The starting design is a nanobody modelled against ribosome-binding factor A from Enterobacterales. Every structure and binding effect described here is a computational prediction, not a measurement.

Target: MVDYLYRQLKIANELKRQISNILQQNISDPRINKFITVTDLLILKDLSFAKIFIMLPYKEEISNNLKETIHYLNNTTGYIRYILKKRILLHNIPKLIFYPDFSLERGRYISNIIKNILKKNM

Starting design: DVQLVESGGGLVQAGGSLRLSCAASGFDFEFDYMYWGRQAPGKGREWVSGISPVGGSRAYASSVKGRFTISRDNAKNTLYLQMNNLKPEDTALYYCAKLDVGPYDFDFYWGQGTQVTVSS

This is the structural model for those sequences.
Amino acid sequence: MVDYLYRQLKIANELKRQISNILQQNISDPRINKFITVTDLLILKDLSFAKIFIMLPYKEEISNNLKETIHYLNNTTGYIRYILKKRILLHNIPKLIFYPDFSLERGRYISNIIKNILKKNM
Amino acid sequence: DVQLVESGGGLVQAGGSLRLSCAASGFDFEFDYMYWGRQAPGKGREWVSGISPVGGSRAYASSVKGRFTISRDNAKNTLYLQMNNLKPEDTALYYCAKLDVGPYDFDFYWGQGTQVTVSS
Repeated sequence: MVDYLYRQLKIANELKRQISNILQQNISDPRINKFITVTDLLILKDLSFAKIFIMLPYKEEISNNLKETIHYLNNTTGYIRYILKKRILLHNIPKLIFYPDFSLERGRYISNIIKNILKKNM
Repeated sequence: DVQLVESGGGLVQAGGSLRLSCAASGFDFEFDYMYWGRQAPGKGREWVSGISPVGGSRAYASSVKGRFTISRDNAKNTLYLQMNNLKPEDTALYYCAKLDVGPYDFDFYWGQGTQVTVSS
């Protein structure tokens, strides 16, 4: 494993831990599910962006809360980065993009999300 | 420009196998979750399988679990679907997909699809 890959993994793991904490402790919007799980965090080689993958409890994902949560988080990244700057000793905090995690074995549920997206485009 | 180009579809007898490929370009393939979906005649599009960026996590619709295997080659920017023990109900247009996340919502970006037809 090359040194820059090891450094990126260390940064990604620390960012994942801190972002998980921020979502639990520092986000107080009553419309946002408190049981957001950060399932993965991937950082680009140049440390310019971090992709954060999240999921909600299965029942909450059915209620269309996932889209609202992704929208809210992606409009809150400035605040999250502000908190991260105070907690993490990095030269620059990567820009953040939140993604839903659809890698779980929930085929019927995921097919329903796909159908709902197509209906909105009609 | 994001492009997803599926290939490997065709006509096959029930019980047979096919391997689908999806050539990806215009984005950082190795940093995205990738998916297969399908659309049978007269039906809505459904999710078939998904795979994490490094391939450590894989998921399947219950109708294909045990018969289909998703995989990826990040060096070649290519997604695969190995389909074994094919059944007539697997007949569909198969699409590869990625999520496109915007400031207001997210949606799937779909390829053009490759036709799989399974005869009795």

Residues are numbered sequentially along each chain, not by an antibody scheme. The binder's Tyr35, in the CDR1 loop, and Leu99, Phe106 and Phe108, in CDR3, gather around target Phe102. CDR1 also lies against the target's strands, where binder Asp32 forms a salt bridge with Lys51. CDR2 meets target Leu42, Ser103 and Leu104, while CDR3 reaches the helix carrying Lys67 and His71. Framework residues Trp47 and Trp110 rest on another target helix, around Ile110 and Ile114. This design is the first running best.

## Design 1: positions 31 and 99

Binder Phe31 rests on target Leu44 and makes a backbone hydrogen bond to Lys51, while binder Leu99 contacts target Pro100 and Phe102. Say we change Phe31 to Pro and Leu99 to Phe. Gain, loss, or no real change in predicted binding?

Result: A predicted loss. No reliable pose emerges. Proline may distort CDR1, or phenylalanine may crowd the target, but their effects cannot be separated.

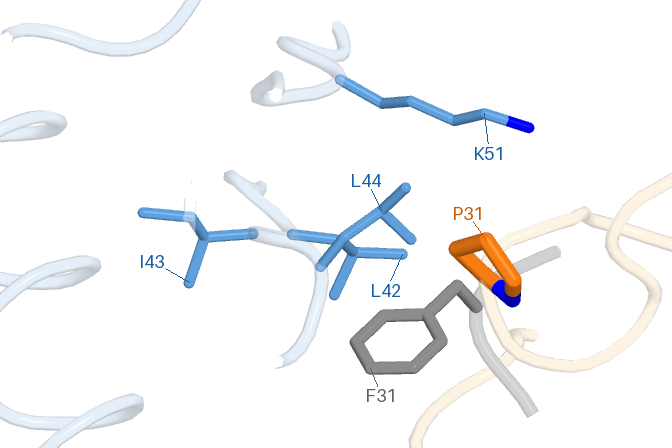
Phe31 to Pro, with the old side chain gray, the new one orange, and target residues including Leu44 and Lys51 blue. In every panel, a dashed line is a polar contact in that particular model; some don't hold up in repeat predictions, and the text doesn't count them.

## Design 2: positions 33 and 59

Tyr33 in CDR1 lies against target Phe53, Asp101 and Ser103, and Ala59 in CDR2 against Ser103 and Leu104. If Tyr33 to Ile and Ala59 to Lys were adopted, would they be worth keeping?

Result: No, predicted binding declines. The binder's placement is uncertain. Losing a broad ring could be costly, as could fitting lysine where a methyl group sits.

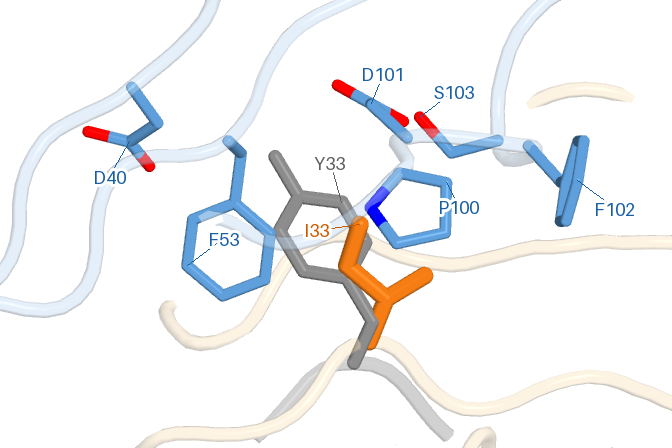
Tyr33 to Ile near target Phe53, Asp101 and Ser103.

## Design 3: positions 33 and 106

Binder Phe106 nestles among target Leu66, Lys67, Ile70, Pro100 and Phe102, and binder Tyr33 covers target Phe53. Would Tyr33 to Leu with Phe106 to Trp be expected to mature affinity?

Result: No, the pair erodes predicted affinity. Without a dependable pose the cause is open, though tryptophan may be too bulky and leucine a poor substitute for a flat ring.

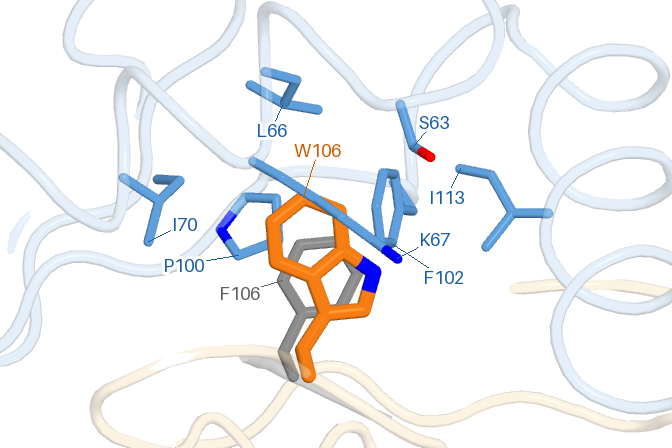
Phe106 to Trp among target Lys67, Ile70, Pro100 and Phe102.

## Design 4: positions 104 and 108

In CDR3, Tyr104 leans on target His71 and makes a backbone hydrogen bond to it, while Phe108 contacts target Phe102, Ile114 and Ile117. How do Tyr104 to His and Phe108 to Ser alter recognition of the target?

Result: Predicted recognition worsens. The binder cannot be placed with confidence. Small, polar serine would probably leave a hydrophobic patch uncovered, although histidine may also contribute.

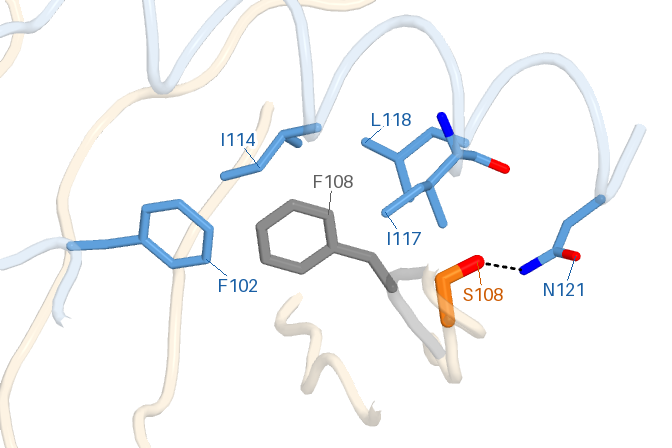
Phe108 to Ser facing target Phe102, Ile114 and Ile117.

## Design 5: positions 33 and 35

Binder Tyr33 touches target Phe53, Asp101 and Ser103, and its neighbour Tyr35 touches target Phe102. Say we introduce Tyr33 to Leu and Tyr35 to Leu. Does predicted binding rise, fall or hold?

Result: It falls in the prediction, and no clear arrangement results. Leucine remains hydrophobic but lacks the ring and hydroxyl, which may matter at one or both positions.

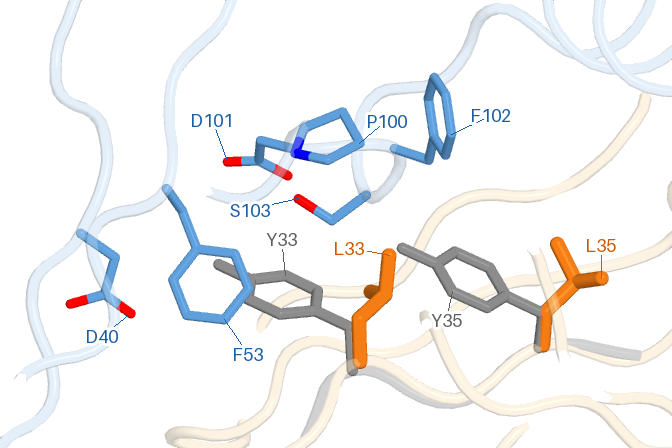
Tyr33 to Leu and Tyr35 to Leu, laid onto the earlier pose beside target Phe53 and Phe102.

## Design 6: positions 28 and 99

Asp28 in CDR1 only grazes target Leu44, whereas binder Leu99 sits against target Pro100 and Phe102. Would Asp28 to Phe and Leu99 to Gln be worth keeping?

Result: No, computed binding declines. The pose is unresolved. A polar amide plausibly suits those two nonpolar target rings poorly, but the change at 28 cannot be cleared of blame.

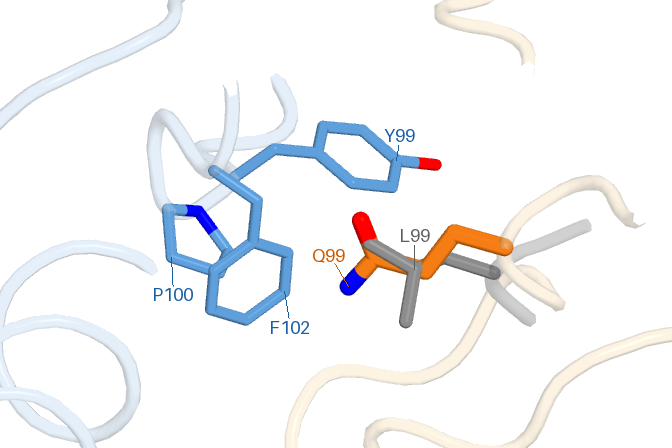
Leu99 to Gln beside target Tyr99, Pro100 and Phe102.

## Design 7: positions 99 and 104

Binder Leu99 meets target Pro100 and Phe102, and binder Tyr104 meets target His71. Would Leu99 to Pro with Tyr104 to Leu count as affinity maturation in the model?

Result: No, modelled affinity drops. There is no trustworthy pose to inspect. Proline could bend the base of CDR3, and leucine could fit less well against the target helix.

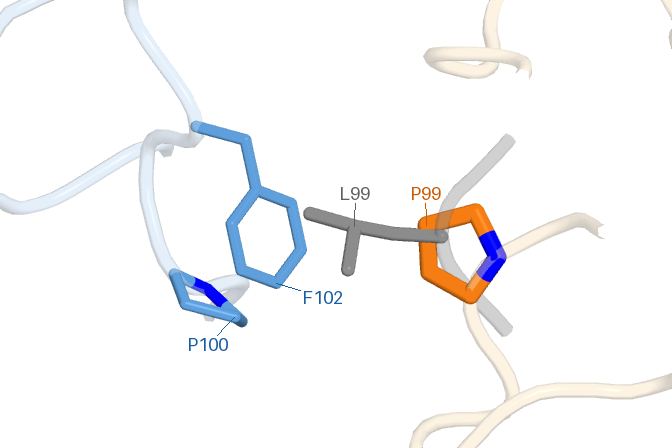
Leu99 to Pro beside target Pro100 and Phe102.

## Design 8: positions 99 and 104

The running best still has Leu99 on target Pro100 and Phe102, and Tyr104 on target His71. How do Leu99 to Ile and Tyr104 to Pro affect recognition?

Result: Predicted recognition improves, and this becomes the running best. Ile99 keeps leucine's contacts and adds target Tyr99, while Pro104 rests on target His71 and Asn75. Binder Tyr35 gains a hydrogen bond to the target's Phe102 backbone, though binder Pro103 loses its backbone bonds to His71 and Asn75. Closer packing and a stiffer loop may outweigh that loss, but neither change can be credited alone.

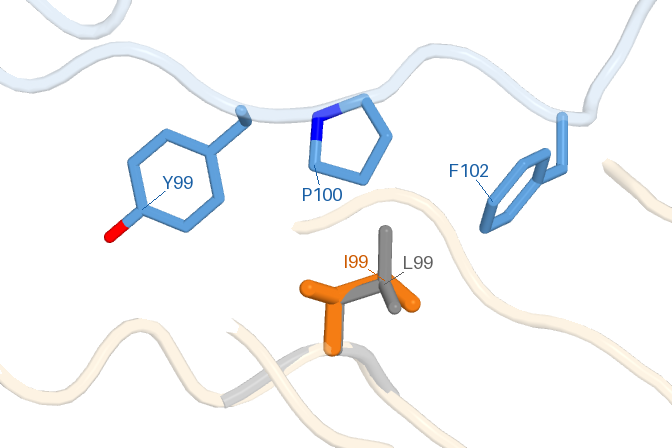
Leu99 to Ile beside target Tyr99, Pro100 and Phe102.

## Design 9: positions 99 and 101

Binder Ile99 contacts target Tyr99, Pro100 and Phe102, and Val101 in CDR3 lies on target Ile97 and Tyr99. Say we change Ile99 to Tyr and Val101 to Ile. Is a gain, a loss or little difference expected?

Result: A large predicted loss. No convincing pose is found. Both side chains grow, so crowding is a reasonable guess.

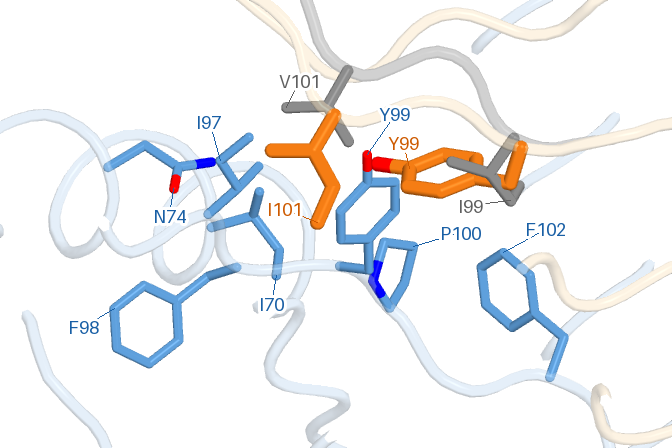
Ile99 to Tyr and Val101 to Ile, laid onto the earlier pose near target Ile97, Tyr99 and Phe102.

## Design 10: positions 101 and 106

Binder Val101 covers target Ile97 and Tyr99, and binder Phe106 now touches target Lys67, Ile70, Pro100, Phe102, Ile113 and Ile117. Would Val101 to Leu and Phe106 to Glu be worth adopting?

Result: No, predicted binding declines sharply. The binder's position is unclear. Placing a charge in a mostly hydrophobic pocket is a likely cost, though leucine may add to it.

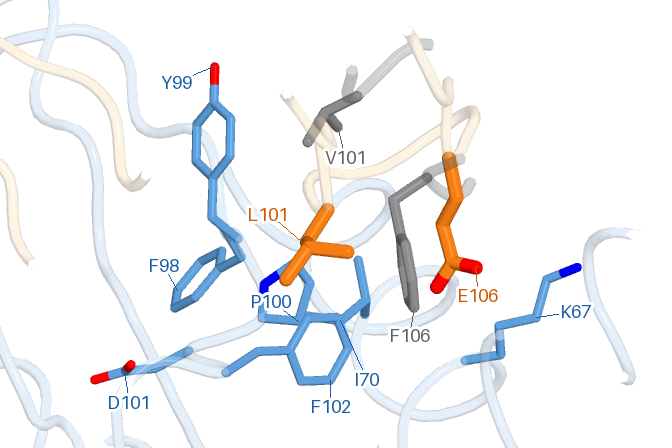
Phe106 to Glu and Val101 to Leu, laid onto the earlier pose near target Ile70, Tyr99 and Phe102.

## Design 11: positions 31 and 105

Binder Phe31 touches target Leu44 and Lys45, with a backbone hydrogen bond to Lys51. Asp105 in CDR3 hydrogen-bonds to target His71. Would Phe31 to Met with Asp105 to Gln mature predicted affinity?

Result: No, predicted affinity stays about flat, and the running best stands. Met31 contacts target Leu42, Leu44 and Lys51, and Gln105 contacts target Lys67. Binder Trp47 and Asp107 lose hydrogen bonds, and Trp110 leaves target Ile114. The new packing may offset these losses.

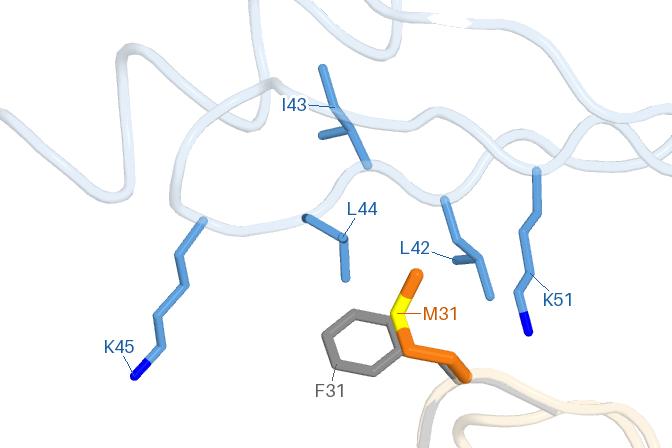
Phe31 to Met near target Leu42, Leu44 and Lys51.

## Design 12: position 52

Ser52 in CDR2 just brushes target Ser103. How does Ser52 to Asn alter recognition?

Result: Predicted recognition is essentially unchanged, so serine stays. Asn52 makes only glancing contact with target Asp40, suggesting that neither polar side chain contributes much.

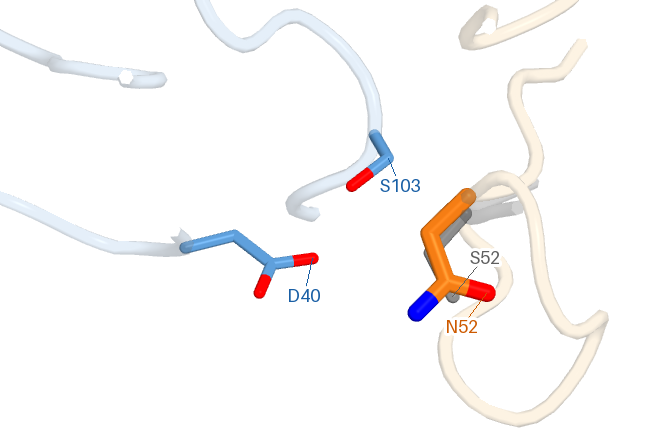
Ser52 to Asn near target Asp40 and Ser103.

## Design 13: position 31

Binder Phe31 lies on target Leu44 and Lys45 and has a backbone bond to Lys51. Say we change Phe31 to Tyr. Gain, loss, or no real change in computed binding?

Result: No real change is predicted, and phenylalanine stays. Tyr31 touches target Leu44 and Lys51, keeps the backbone bond, and adds a hydrogen bond to the Lys45 backbone. That bond may merely repay the cost of displacing water.

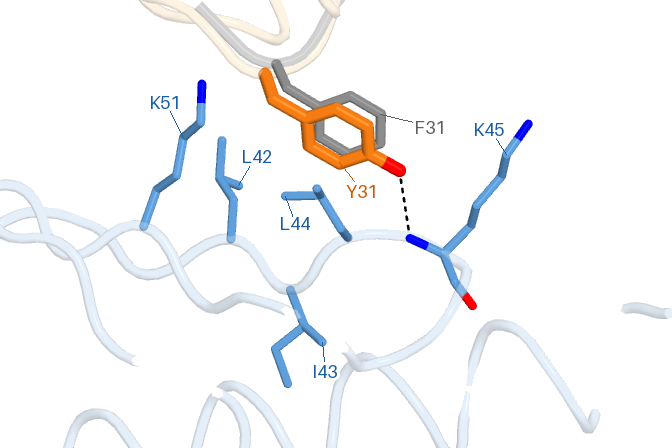
Phe31 to Tyr near target Leu44, Lys45 and Lys51.

## Design 14: position 108

Binder Phe108 spans the target's loop residue Phe102 and helix residues Ile114 and Ile117. If Phe108 to Trp were adopted, would it be worth keeping?

Result: Yes, predicted binding improves, and the change joins the running best. Trp108 touches the same residues, so its larger ring probably covers this hydrophobic patch more fully.

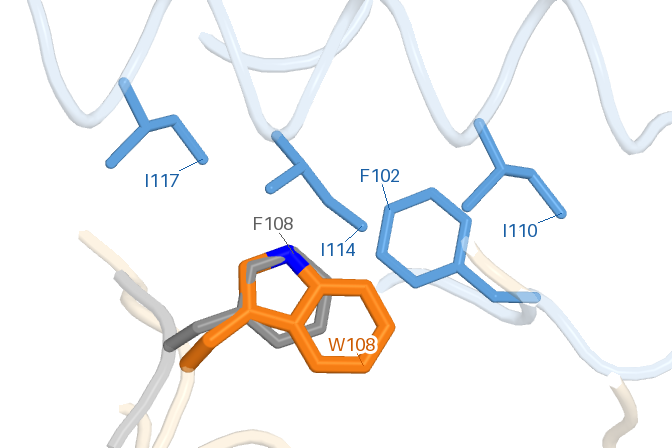
Phe108 to Trp facing target Phe102, Ile114 and Ile117.

## Design 15: positions 53 and 58

In CDR2, Pro53 rests on target Leu42, and Arg58 scarcely reaches target Ser103. Would Pro53 to Ala with Arg58 to Thr be expected to mature affinity?

Result: Yes, predicted affinity rises, and both changes carry forward. Ala53 and Thr58 only skim those same partners. Binder Glu30 loses a salt bridge to target Lys45, and binder Asp107 a hydrogen bond to target Asn121. The contacts do not explain the gain.

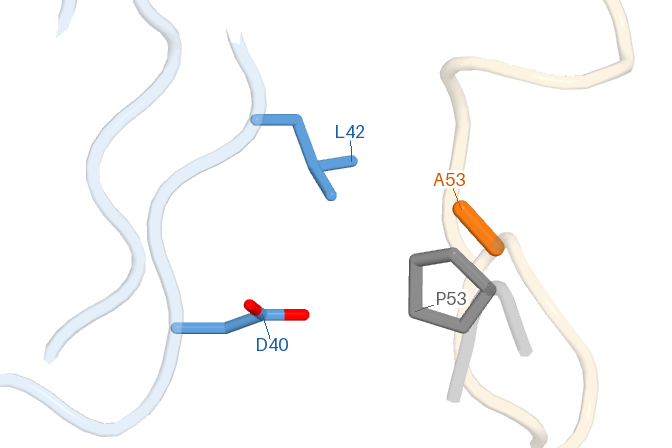
Pro53 to Ala near target Asp40 and Leu42.

## Design 16: positions 33 and 35

Binder Tyr33 now hydrogen-bonds to target Asp40 while touching Phe53, Asp101 and Ser103. Binder Tyr35 contacts target Phe102 and bonds to its backbone. How do Tyr33 to Met and Tyr35 to Met affect recognition?

Result: Predicted recognition worsens greatly. Met33 touches target Asp101 and Phe102, and Met35 stays on Phe102, but both hydrogen bonds vanish, as does binder Trp47's bond to the Phe102 backbone. Flexible methionines apparently cannot replace this pair of hydroxyl-bearing rings.

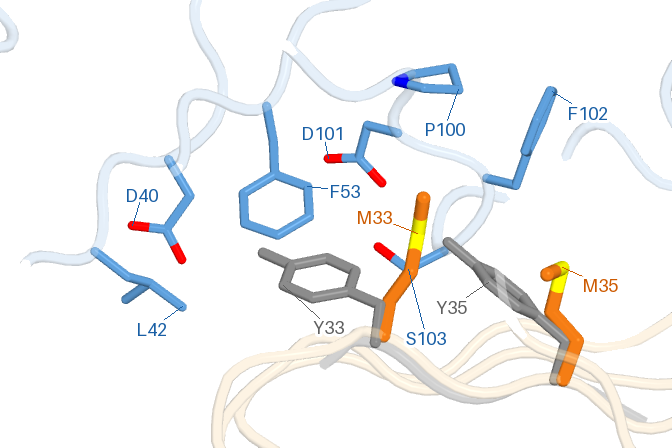
Tyr33 to Met and Tyr35 to Met near target Asp40, Phe53 and Phe102.

## Design 17: position 101

Binder Val101 sits on the target strand at Ile97 and Tyr99. Say we change Val101 to Thr. Does predicted binding gain, lose or hold steady?

Result: A predicted loss. Thr101 keeps both contacts and hydrogen-bonds to target Tyr99, and binder Ser57 gains a bond to target Ser103. Threonine closely matches valine in shape, so the cost may lie in burying a hydroxyl against a nonpolar surface.

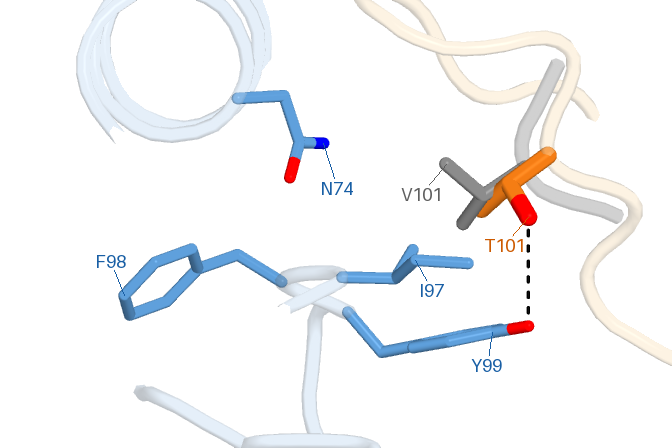
Val101 to Thr beside target Ile97 and Tyr99.

## Design 18: position 104

Binder Pro104 lies against target His71, Asn74 and Asn75, with a backbone hydrogen bond to Asn74. Would Pro104 to Leu be worth keeping?

Result: No, predicted binding falls steeply. Leu104 makes only a backbone hydrogen bond to target His71. Binder Asp105 gains a salt bridge to target Lys67, but Ile99 loses target Tyr99 and Val101 loses target Ile97. Proline probably holds CDR3 in a shape that seats its neighbours.

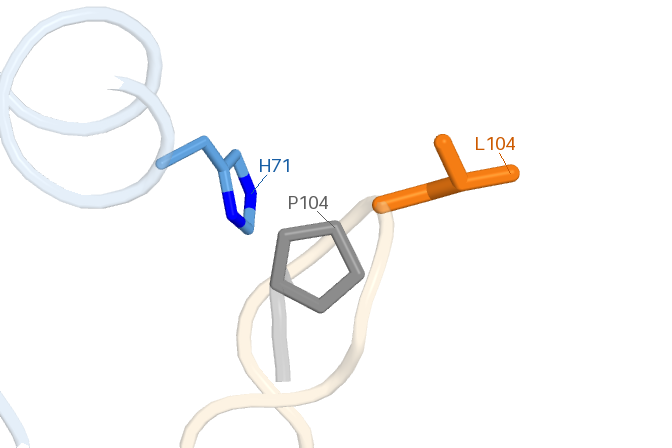
Pro104 to Leu beside target His71, with the old binder laid onto the new pose.

## The overall best

Design 15 is the overall best, carrying Pro53 to Ala, Arg58 to Thr, Leu99 to Ile, Tyr104 to Pro and Phe108 to Trp. Its predicted binding is far better than the starting design's, though confidence in the modelled interface is moderate.

Final design: DVQLVESGGGLVQAGGSLRLSCAASGFDFEFDYMYWGRQAPGKGREWVSGISAVGGSTAYASSVKGRFTISRDNAKNTLYLQMNNLKPEDTALYYCAKIDVGPPDFDWYWGQGTQVTVSS

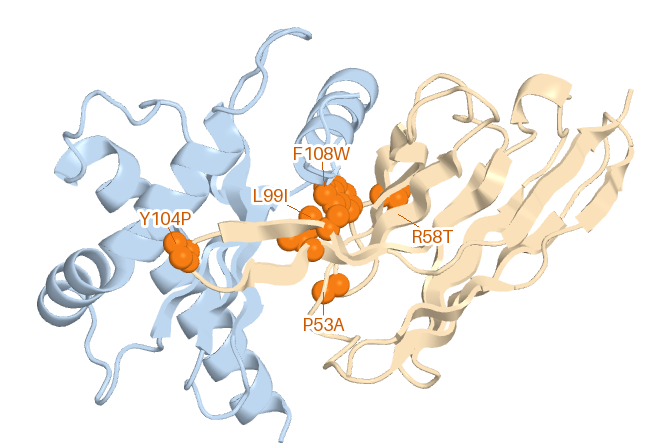
The whole final complex, with the target pale blue, the binder pale orange, and side chains that differ from the start as orange spheres.

## What this target wants

The predictions favour a hydrophobic cluster around target Phe102, built from binder Tyr35, Ile99, Phe106 and Trp108 and extending to target Ile114 and Ile117. Single changes support tryptophan over phenylalanine at binder position 108, nonpolar valine over threonine at 101, and rigid proline over leucine at 104. Paired changes suggest, less directly, keeping tyrosines at 33 and 35 for packing and hydrogen bonding, isoleucine at 99, and phenylalanine at 106.

Binder positions 31 and 52 tolerate the conservative changes tried, and Ala53 with Thr58 is favoured for reasons that remain unclear. The predictions argue against polar or charged replacements at 99, 101, 106 and 108, aromatic rings at 99, and removing the rings at 33 and 35. An extra hydrogen bond alone is no assurance of better predicted binding.